# Tuning a minibinder against a Sphingomonas DUF6527 protein

A tryptophan sits on a loop of this target, a DUF6527 family protein from Sphingomonas, next to a run of acidic residues. The starting design, an 89-residue minibinder, packs against it, lays a sheet over the neighbouring hydrophobic surface, and pairs one strand with a target strand. All structures and binding effects here come from computation, and nothing has been measured.

Target sequence: MPEGVVTMGYLLVVNARASVPAVLVENLDDAPAGAFEFYTMGRGERTIGGIILKCPCGCGTATAMPFRRASDEDAWPVWSWDGNEQTPTATPSLLIYQLNEAGQIVGEHWHGFLTAGEWRSC

Starting binder: MRRLMDIDDENLELLSVRLEGGTVIAELRDRETGEVRTERFKYIALVRAGDDLEVFARPANGFIPVFYHDPEDQPEIHPENRLIAEPEQ

A model of the two together, with the target as the first chain:
């Protein structure tokens, strides 16, 4: 394989492991990979329940990360959020599986962390 | 108590969810009246919670989380959205 691409252009290896920005948007329609939008719960009050996001891999599919709130003590599968709206950190990692047409998990699709406003694959 | 809405708490039964032309279409039955209606949503997201499945569907003016506590009781999902998310410890 000739390696002229590496010497003539930006190194794809560097970009393949680079983080994807977690960009806060007002609407996910046509948003880029890693864009996110907060959703709220509760009537008439702005209580952040979590985020809806475009998969950081770039496939265009949306998913969700519900956040643990101070009023919730159940061990429901939620992420802990640091409260930073512009550059959020959430734990633990986000693991996204691929499903087949029968709804069975057939493999890992994307796995990574939301840290200080960046999606970093692991 | 976490405020994730269970479809049973809303007195609704989710019969089906499908994707048509980029729109998520759900059929819902009101448990009190038995009336079936179709609702349209912008997104559907699946989040696994141990043995439970949580389905998020977003209408134009809000957000309706939907719970399935038993994988064997899940509705038919026509998955152009074939991803499911979970927290990895």
């Amino acid at each position: 394989m000739p390696e002229g691409v590496v010497t003539m252009g930006y190194l794809l290896v560097v970009n393949a492991r680079a983080s994807v920005p977690a960009v806060l948007v007002e609407n996910l329609d046509d948003a880029p990979a890693g864009a996110f939008e907060f959703y709220t719960m509760g009537r008439g009050e702005r209580t952040i329940g979590g985020i809806i996001l475009k998969c950081p891999c770039g496939c265009g599919t949306a998913t969700a990360m519900p956040f643990r709130r101070a009023s919730d003590e159940d061990a429901w599968p939620v992420w802990s959020w640091d409260g930073n709206e512009q550059t959020p950190t959430a734990t633990p990692s986000l693991l996204i599986y691929q499903l087949n047409e029968a709804g069975q998990i057939v493999g890992e699709h994307w796995h990574g962390f939301l840290t200080a406003g960046e999606w970093r694959s692991c | 108590m976490r405020r994730l809405m269970d479809i049973d708490d809303e007195n609704l039964e989710l019969l089906s969810v499908r994707l048509e032309g980029g729109t998520v279409i759900a059929e819902l039955r009101d448990r009190e009246t038995g009336e079936v209606r179709t609702e349209r949503f912008k997104y559907i997201a699946l989040v696994r919670a141990g043995d439970d499945l949580e389905v998020f569907a977003r209408p134009a003016n809000g957000f309706i989380p939907v719970f399935y506590h038993d994988p064997e009781d899940q509705p038919e999902i026509h998955p152009e959205n074939r991803l499911i998310a979970e927290p990895e410890q």

Each mutant is built on and compared with the baseline, meaning the best design so far. Replacements are always in the binder.

## 1. Ala85Val

Ala85, on the pairing strand (strand 6), lightly touches target Thr63, Ala64 and Leu94 to Ile96. Predicted affinity falls. The mutant has no reliable docked position, perhaps because branched valine needs more room than this spot offers.

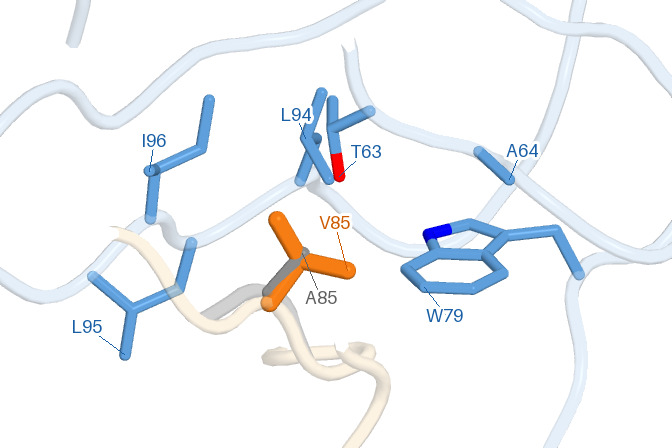
Ala85Val near target Thr63, Ala64, Trp79 and Leu94 to Ile96, with the old side chain gray, the new one orange and target residues blue. Here and below, any dashes link polar atoms that lie close in one sampled model; the description keeps to bonds found in a majority of the models.

## 2. Asp52Arg

Asp52, on strand 4, rests against the target's loop tryptophan, Trp76. The replacement is a large predicted gain and enters the baseline.

Arg52 makes no consistent contact, while binder Tyr43 trades target Leu28 and Asp29 for Ile52. The benefit may be electrostatic, since a positive charge should suit the target's nearby Asp72, Glu73 and Asp74 better than another acid.

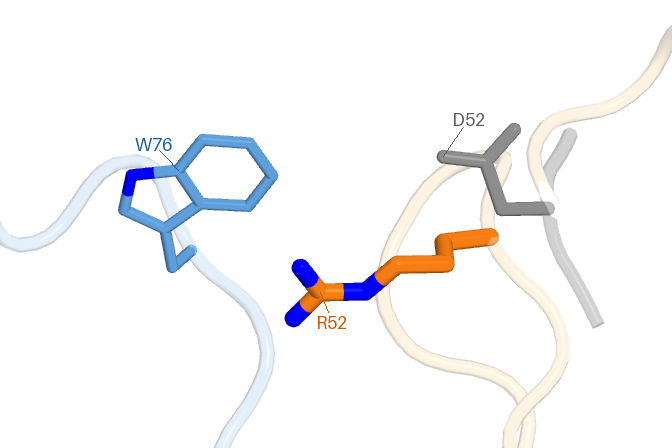
Asp52Arg beside target Trp76.

## 3. Met5Ile/Glu88Val

Loop residue Met5 grazes target Thr40. Glu88, on strand 6, hydrogen-bonds through its backbone to target Ser93 and packs against Leu95. The pair is a poorer predicted binder.

Val88 keeps those contacts, and Ile5 gains packing on target Glu37 and Tyr39 plus backbone bonds to Phe38 and Thr40. These additions don't explain the loss, and this mutant alone cannot separate the replacements.

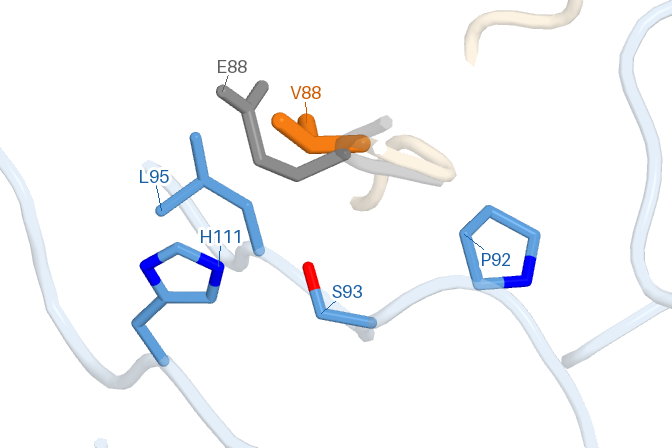
Glu88Val with target Pro92, Ser93, Leu95 and His111.

## 4. Phe67Arg

Phe67, on strand 5, lay against target Trp76 in the starting design but has no stable contact in the baseline. The replacement is predicted to weaken binding sharply. Arg67 reaches Trp76 but approaches the like charge of target Arg69, and binder Pro87 loses target Pro77. Repulsion may contribute, as may the missing ring.

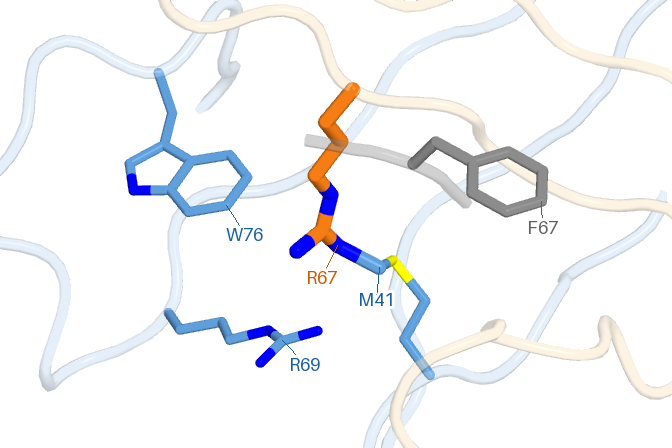
Phe67Arg near target Met41, Arg69 and Trp76, with the old binder laid onto the new pose.

## 5. Lys42Tyr/Phe56Val

Lys42, on strand 3, forms a salt bridge with target Asp29. Phe56, on strand 4, nestles among target Tyr39, Ile52, Ala64 and Pro66. Predicted affinity falls steeply, and no dependable pose emerges. Tyrosine cannot make the salt bridge and valine probably underfills the hydrophobic patch, so either could be responsible.

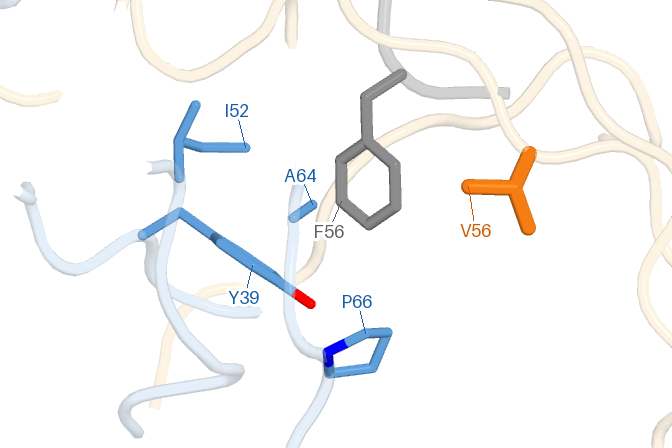
Phe56Val among target Tyr39, Ile52, Ala64 and Pro66, with the mutant laid onto the earlier pose.

## 6. Lys42Tyr/Arg48Tyr

Lys42 pairs with target Asp29, while Arg48, on the same strand, only brushes target Tyr97 and Ile105. This mutant ranks far lower and cannot be placed with confidence. Lys42Tyr is the common suspect here and in the previous mutant, but neither isolates it.

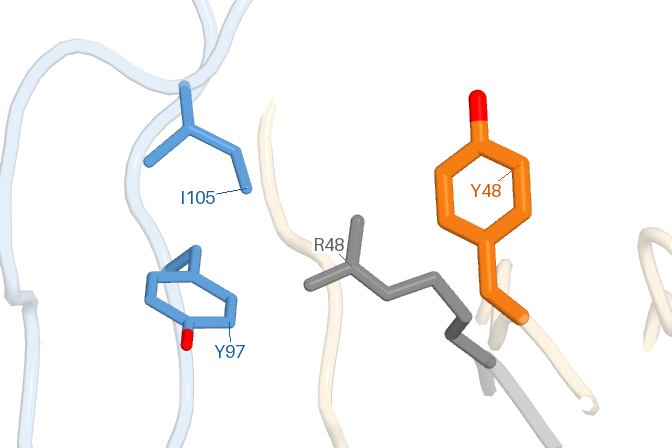
Arg48Tyr near target Tyr97 and Ile105.

## 7. Arg2Tyr

Arg2, in the N-terminal loop, has no regular partner on the target. The result is a predicted loss. Tyr2 just reaches target Phe38, which offers no clear explanation.

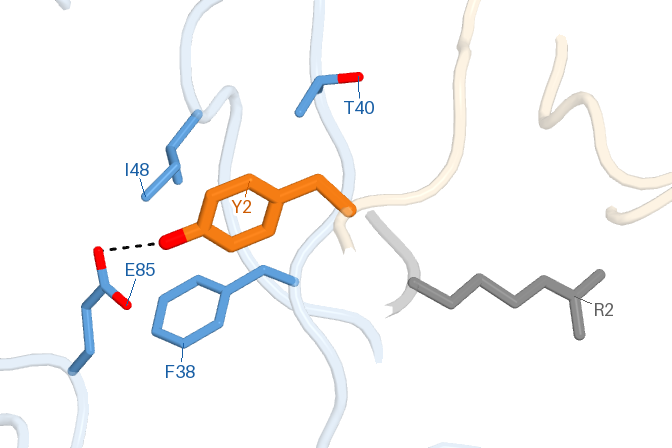
Arg2Tyr near target Phe38, Thr40, Ile48 and Glu85, with the old binder laid onto the new pose.

## 8. Glu88Val

Glu88, with its backbone bonds to target Ser93 and packing on Leu95, is now replaced alone. Predicted affinity rises, and Val88 joins the baseline.

The contacts are unchanged. Valine favors strands and is a natural neighbour for leucine, so it may steady the pairing. In hindsight, Met5Ile looks like the liability in mutant 3.

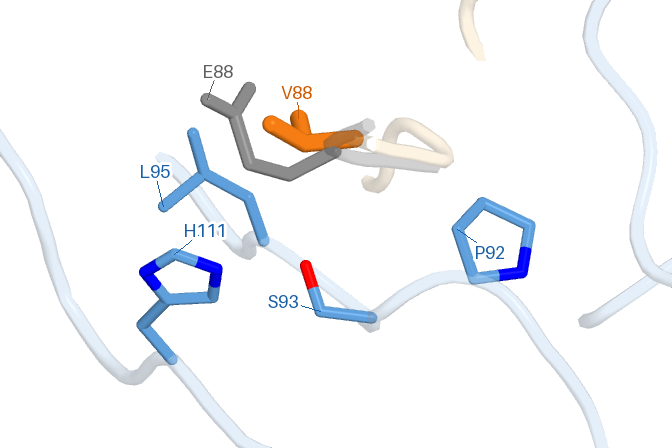
Glu88Val beside target Pro92, Ser93, Leu95 and His111.

## 9. Phe67Arg

Phe67 still lacks a consistent target contact in the Val88 baseline. The mutant is a much poorer predicted binder. Arg67 packs against target Trp76, and binder Arg58 loses its salt bridge to target Glu37. No close approach to target Arg69 appears, so repulsion cannot be the whole explanation.

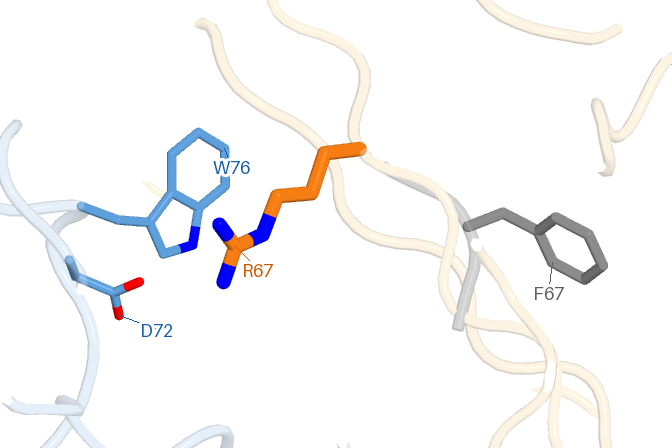
Phe67Arg near target Asp72 and Trp76, with the old binder laid onto the new pose.

## 10. Arg3Asp

Arg3, in the N-terminal loop, holds no lasting contact. Reversing its charge is predicted to weaken binding. Asp3 skims target Arg69 and binder Asp6 pairs with target Arg46, but binder Leu83 and Pro87 lose target Cys55 and Pro77, respectively. That trade may favor the tail at the expense of the pairing strand.

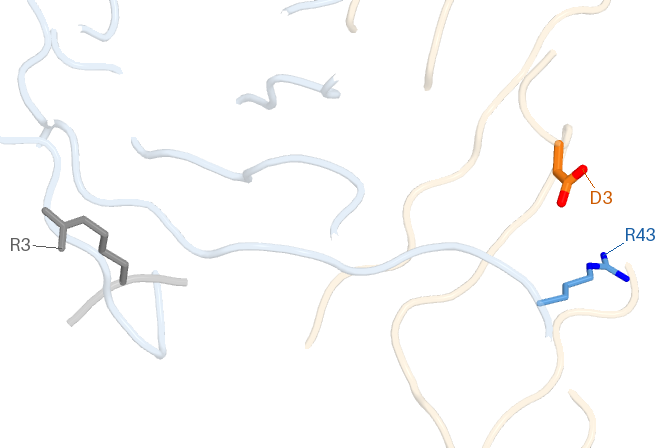
Arg3Asp near target Arg43, with the old binder laid onto the new pose.

## 11. Leu83Met

Leu83, on strand 6, sits among target Cys55, Thr61, Ile96, Gln98 and His109. Methionine ranks lower. It keeps Thr61, Ile96 and His109 but loses the others, suggesting that branched leucine fills this pocket better than a slim, flexible chain.

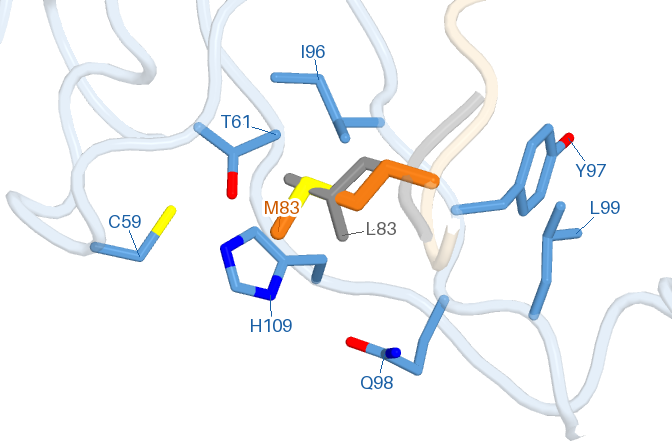
Leu83Met with target Cys59, Thr61, Ile96 to Leu99 and His109.

## 12. Leu4Met/Asp9Glu

Neither Leu4 nor Asp9, both in the N-terminal loop, touches the target consistently. Together the replacements give a better predicted binder, and both are carried forward.

The new side chains also lack stable contacts. Elsewhere, binder Asp8 gains a salt bridge to target Arg43 and binder Tyr68 meets target Met41, though some packing on target Ile52 and Leu99 goes. The loop may settle more favorably, but neither replacement can be credited alone.

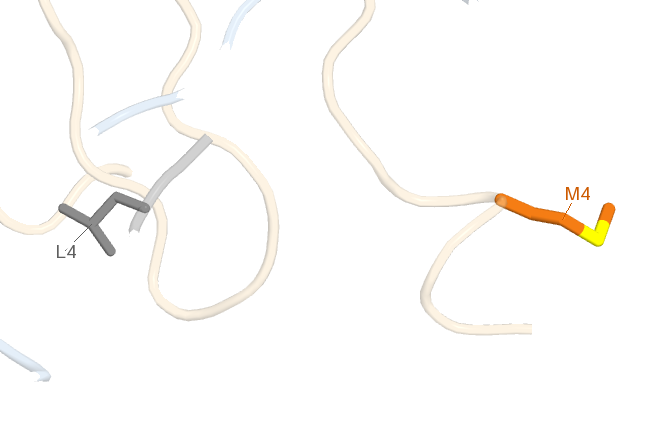
Leu4Met, with the old binder laid onto the new pose and no target residue close enough to draw.

## 13. Val66Leu

Val66, on strand 5, makes glancing contact with target Tyr39. A large predicted loss follows. Leu66 has no regular target partner, binder Phe63 moves from target Arg46 to Tyr39 and Ile52, and binder Phe56 loses Ile52. The extra bulk probably disturbs the neighbouring packing.

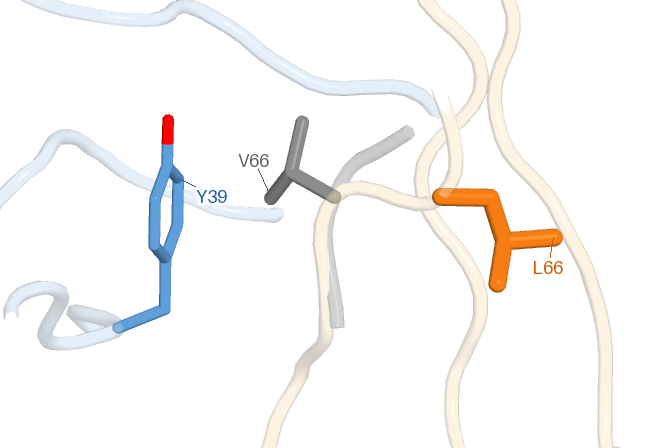
Val66Leu near target Tyr39.

## 14. Phe67Arg

In the Met4/Glu9 baseline, Phe67 again has no persistent target contact. Predicted affinity falls a long way. The binder shifts, Arg67 lies near target Arg69, and binder Glu10, Phe63 and Ile64 lose target Arg43, Arg46 and Ile52, respectively. Phenylalanine may be supporting this part of the binder's own structure.

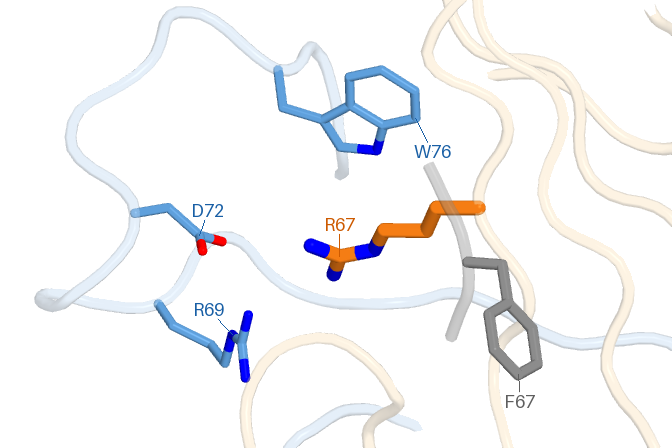
Phe67Arg near target Arg69, Asp72 and Trp76, with the old binder laid onto the new pose.

## 15. Gln89Ser

Gln89, the C-terminal residue, leans on target Pro92. Predicted affinity is essentially unchanged, so glutamine stays. Serine hardly reaches the proline, and binder Tyr43 regains target Ile52. The terminal contact seems to matter little.

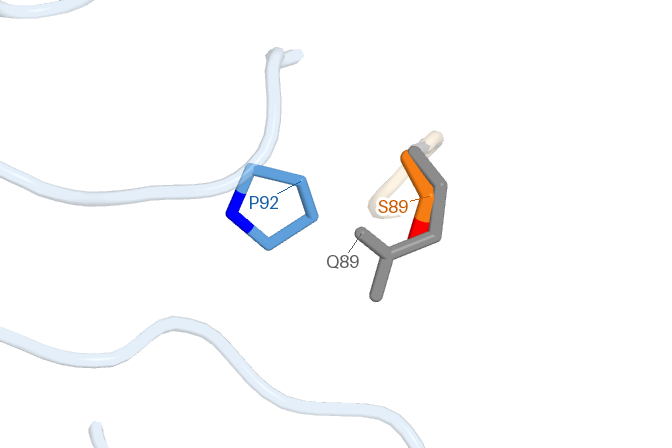
Gln89Ser beside target Pro92.

## 16. Arg3Asp/Phe67Arg

Arg3 and Phe67 both lack firm target contacts in the baseline. The combination ranks much lower. Asp3 hydrogen-bonds to target Thr40, and Arg67 forms a salt bridge with target Asp72 while staying close to Arg69. The binder's acidic loop loses target Arg43, and binder Phe56 loses target Ile52. Each replacement was unfavorable alone, and the new polar bonds apparently cannot compensate.

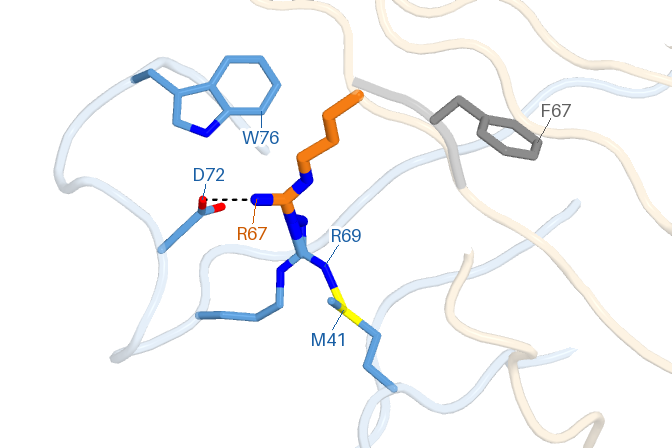
Phe67Arg among target Met41, Arg69, Asp72 and Trp76.

## 17. Phe63Glu

Phe63, in the loop before strand 5, packs against target Arg46. The replacement is predicted to weaken binding greatly. Glu63 forms no salt bridge or other stable contact, and binder Asp8 and Glu10 lose target Arg43 while binder Phe56 loses target Ile52. The ring probably helps organize this region in a way that an opposite charge does not.

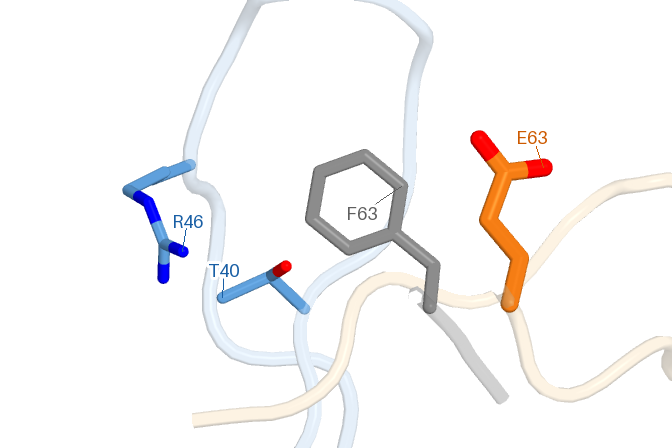
Phe63Glu near target Thr40 and Arg46.

## 18. Arg82Ile

Arg82, just before strand 6, hydrogen-bonds through its backbone to target Gln98 and Leu99. The mutant is a far poorer predicted binder. Ile82 only grazes Leu99, those bonds disappear, and binder Pro87 loses target Pro77. Branching close to the backbone may distort the entry into the paired strand.

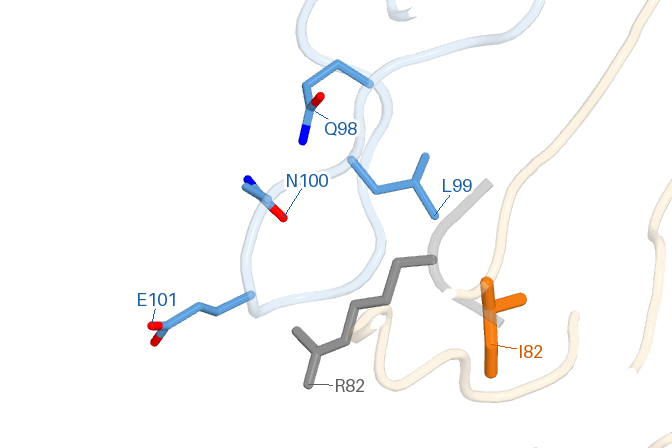
Arg82Ile beside target Gln98, Leu99, Asn100 and Glu101.

## What the predictions favor

The best design is mutant 12, carrying Leu4Met/Asp9Glu/Asp52Arg/Glu88Val. It ranks far above the start, and its modelled interface is confident.

Final binder: MRRMMDIDEENLELLSVRLEGGTVIAELRDRETGEVRTERFKYIALVRAGDRLEVFARPANGFIPVFYHDPEDQPEIHPENRLIAEPVQ

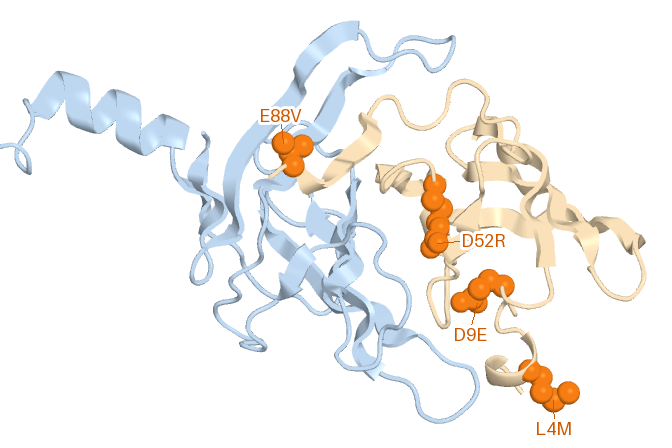
The final complex, with the target pale blue, the binder pale orange and the side chains that differ from the start as orange spheres.

The predictions favor an intact strand pairing, with binder Arg82, Ile84, Glu86 and Val88 bonding to the backbone of target Leu99, Tyr97, Leu95 and Ser93. Along that stretch, keep leucine in the pocket at 83, a small residue at 85, Pro87 against target Trp79, and valine at 88.

The binder's sheet presents Val47 and Phe56 to the hydrophobic patch around target Ala64 and Pro66. Charges surround it: binder Lys42 and Arg58 meet target Asp29 and Glu37, and binder Asp8 and Glu10 meet target Arg43. At binder position 52, beside target Trp76 and its acidic loop, arginine is strongly preferred to aspartate.

Avoid extra bulk at binder positions 66 and 85, isoleucine at 82, and charges in place of Phe63 or Phe67. Be wary of tyrosine at 42 and of replacing Arg2 or Arg3. On this target, a side chain with little direct contact can still matter, and added contacts need not raise predicted affinity.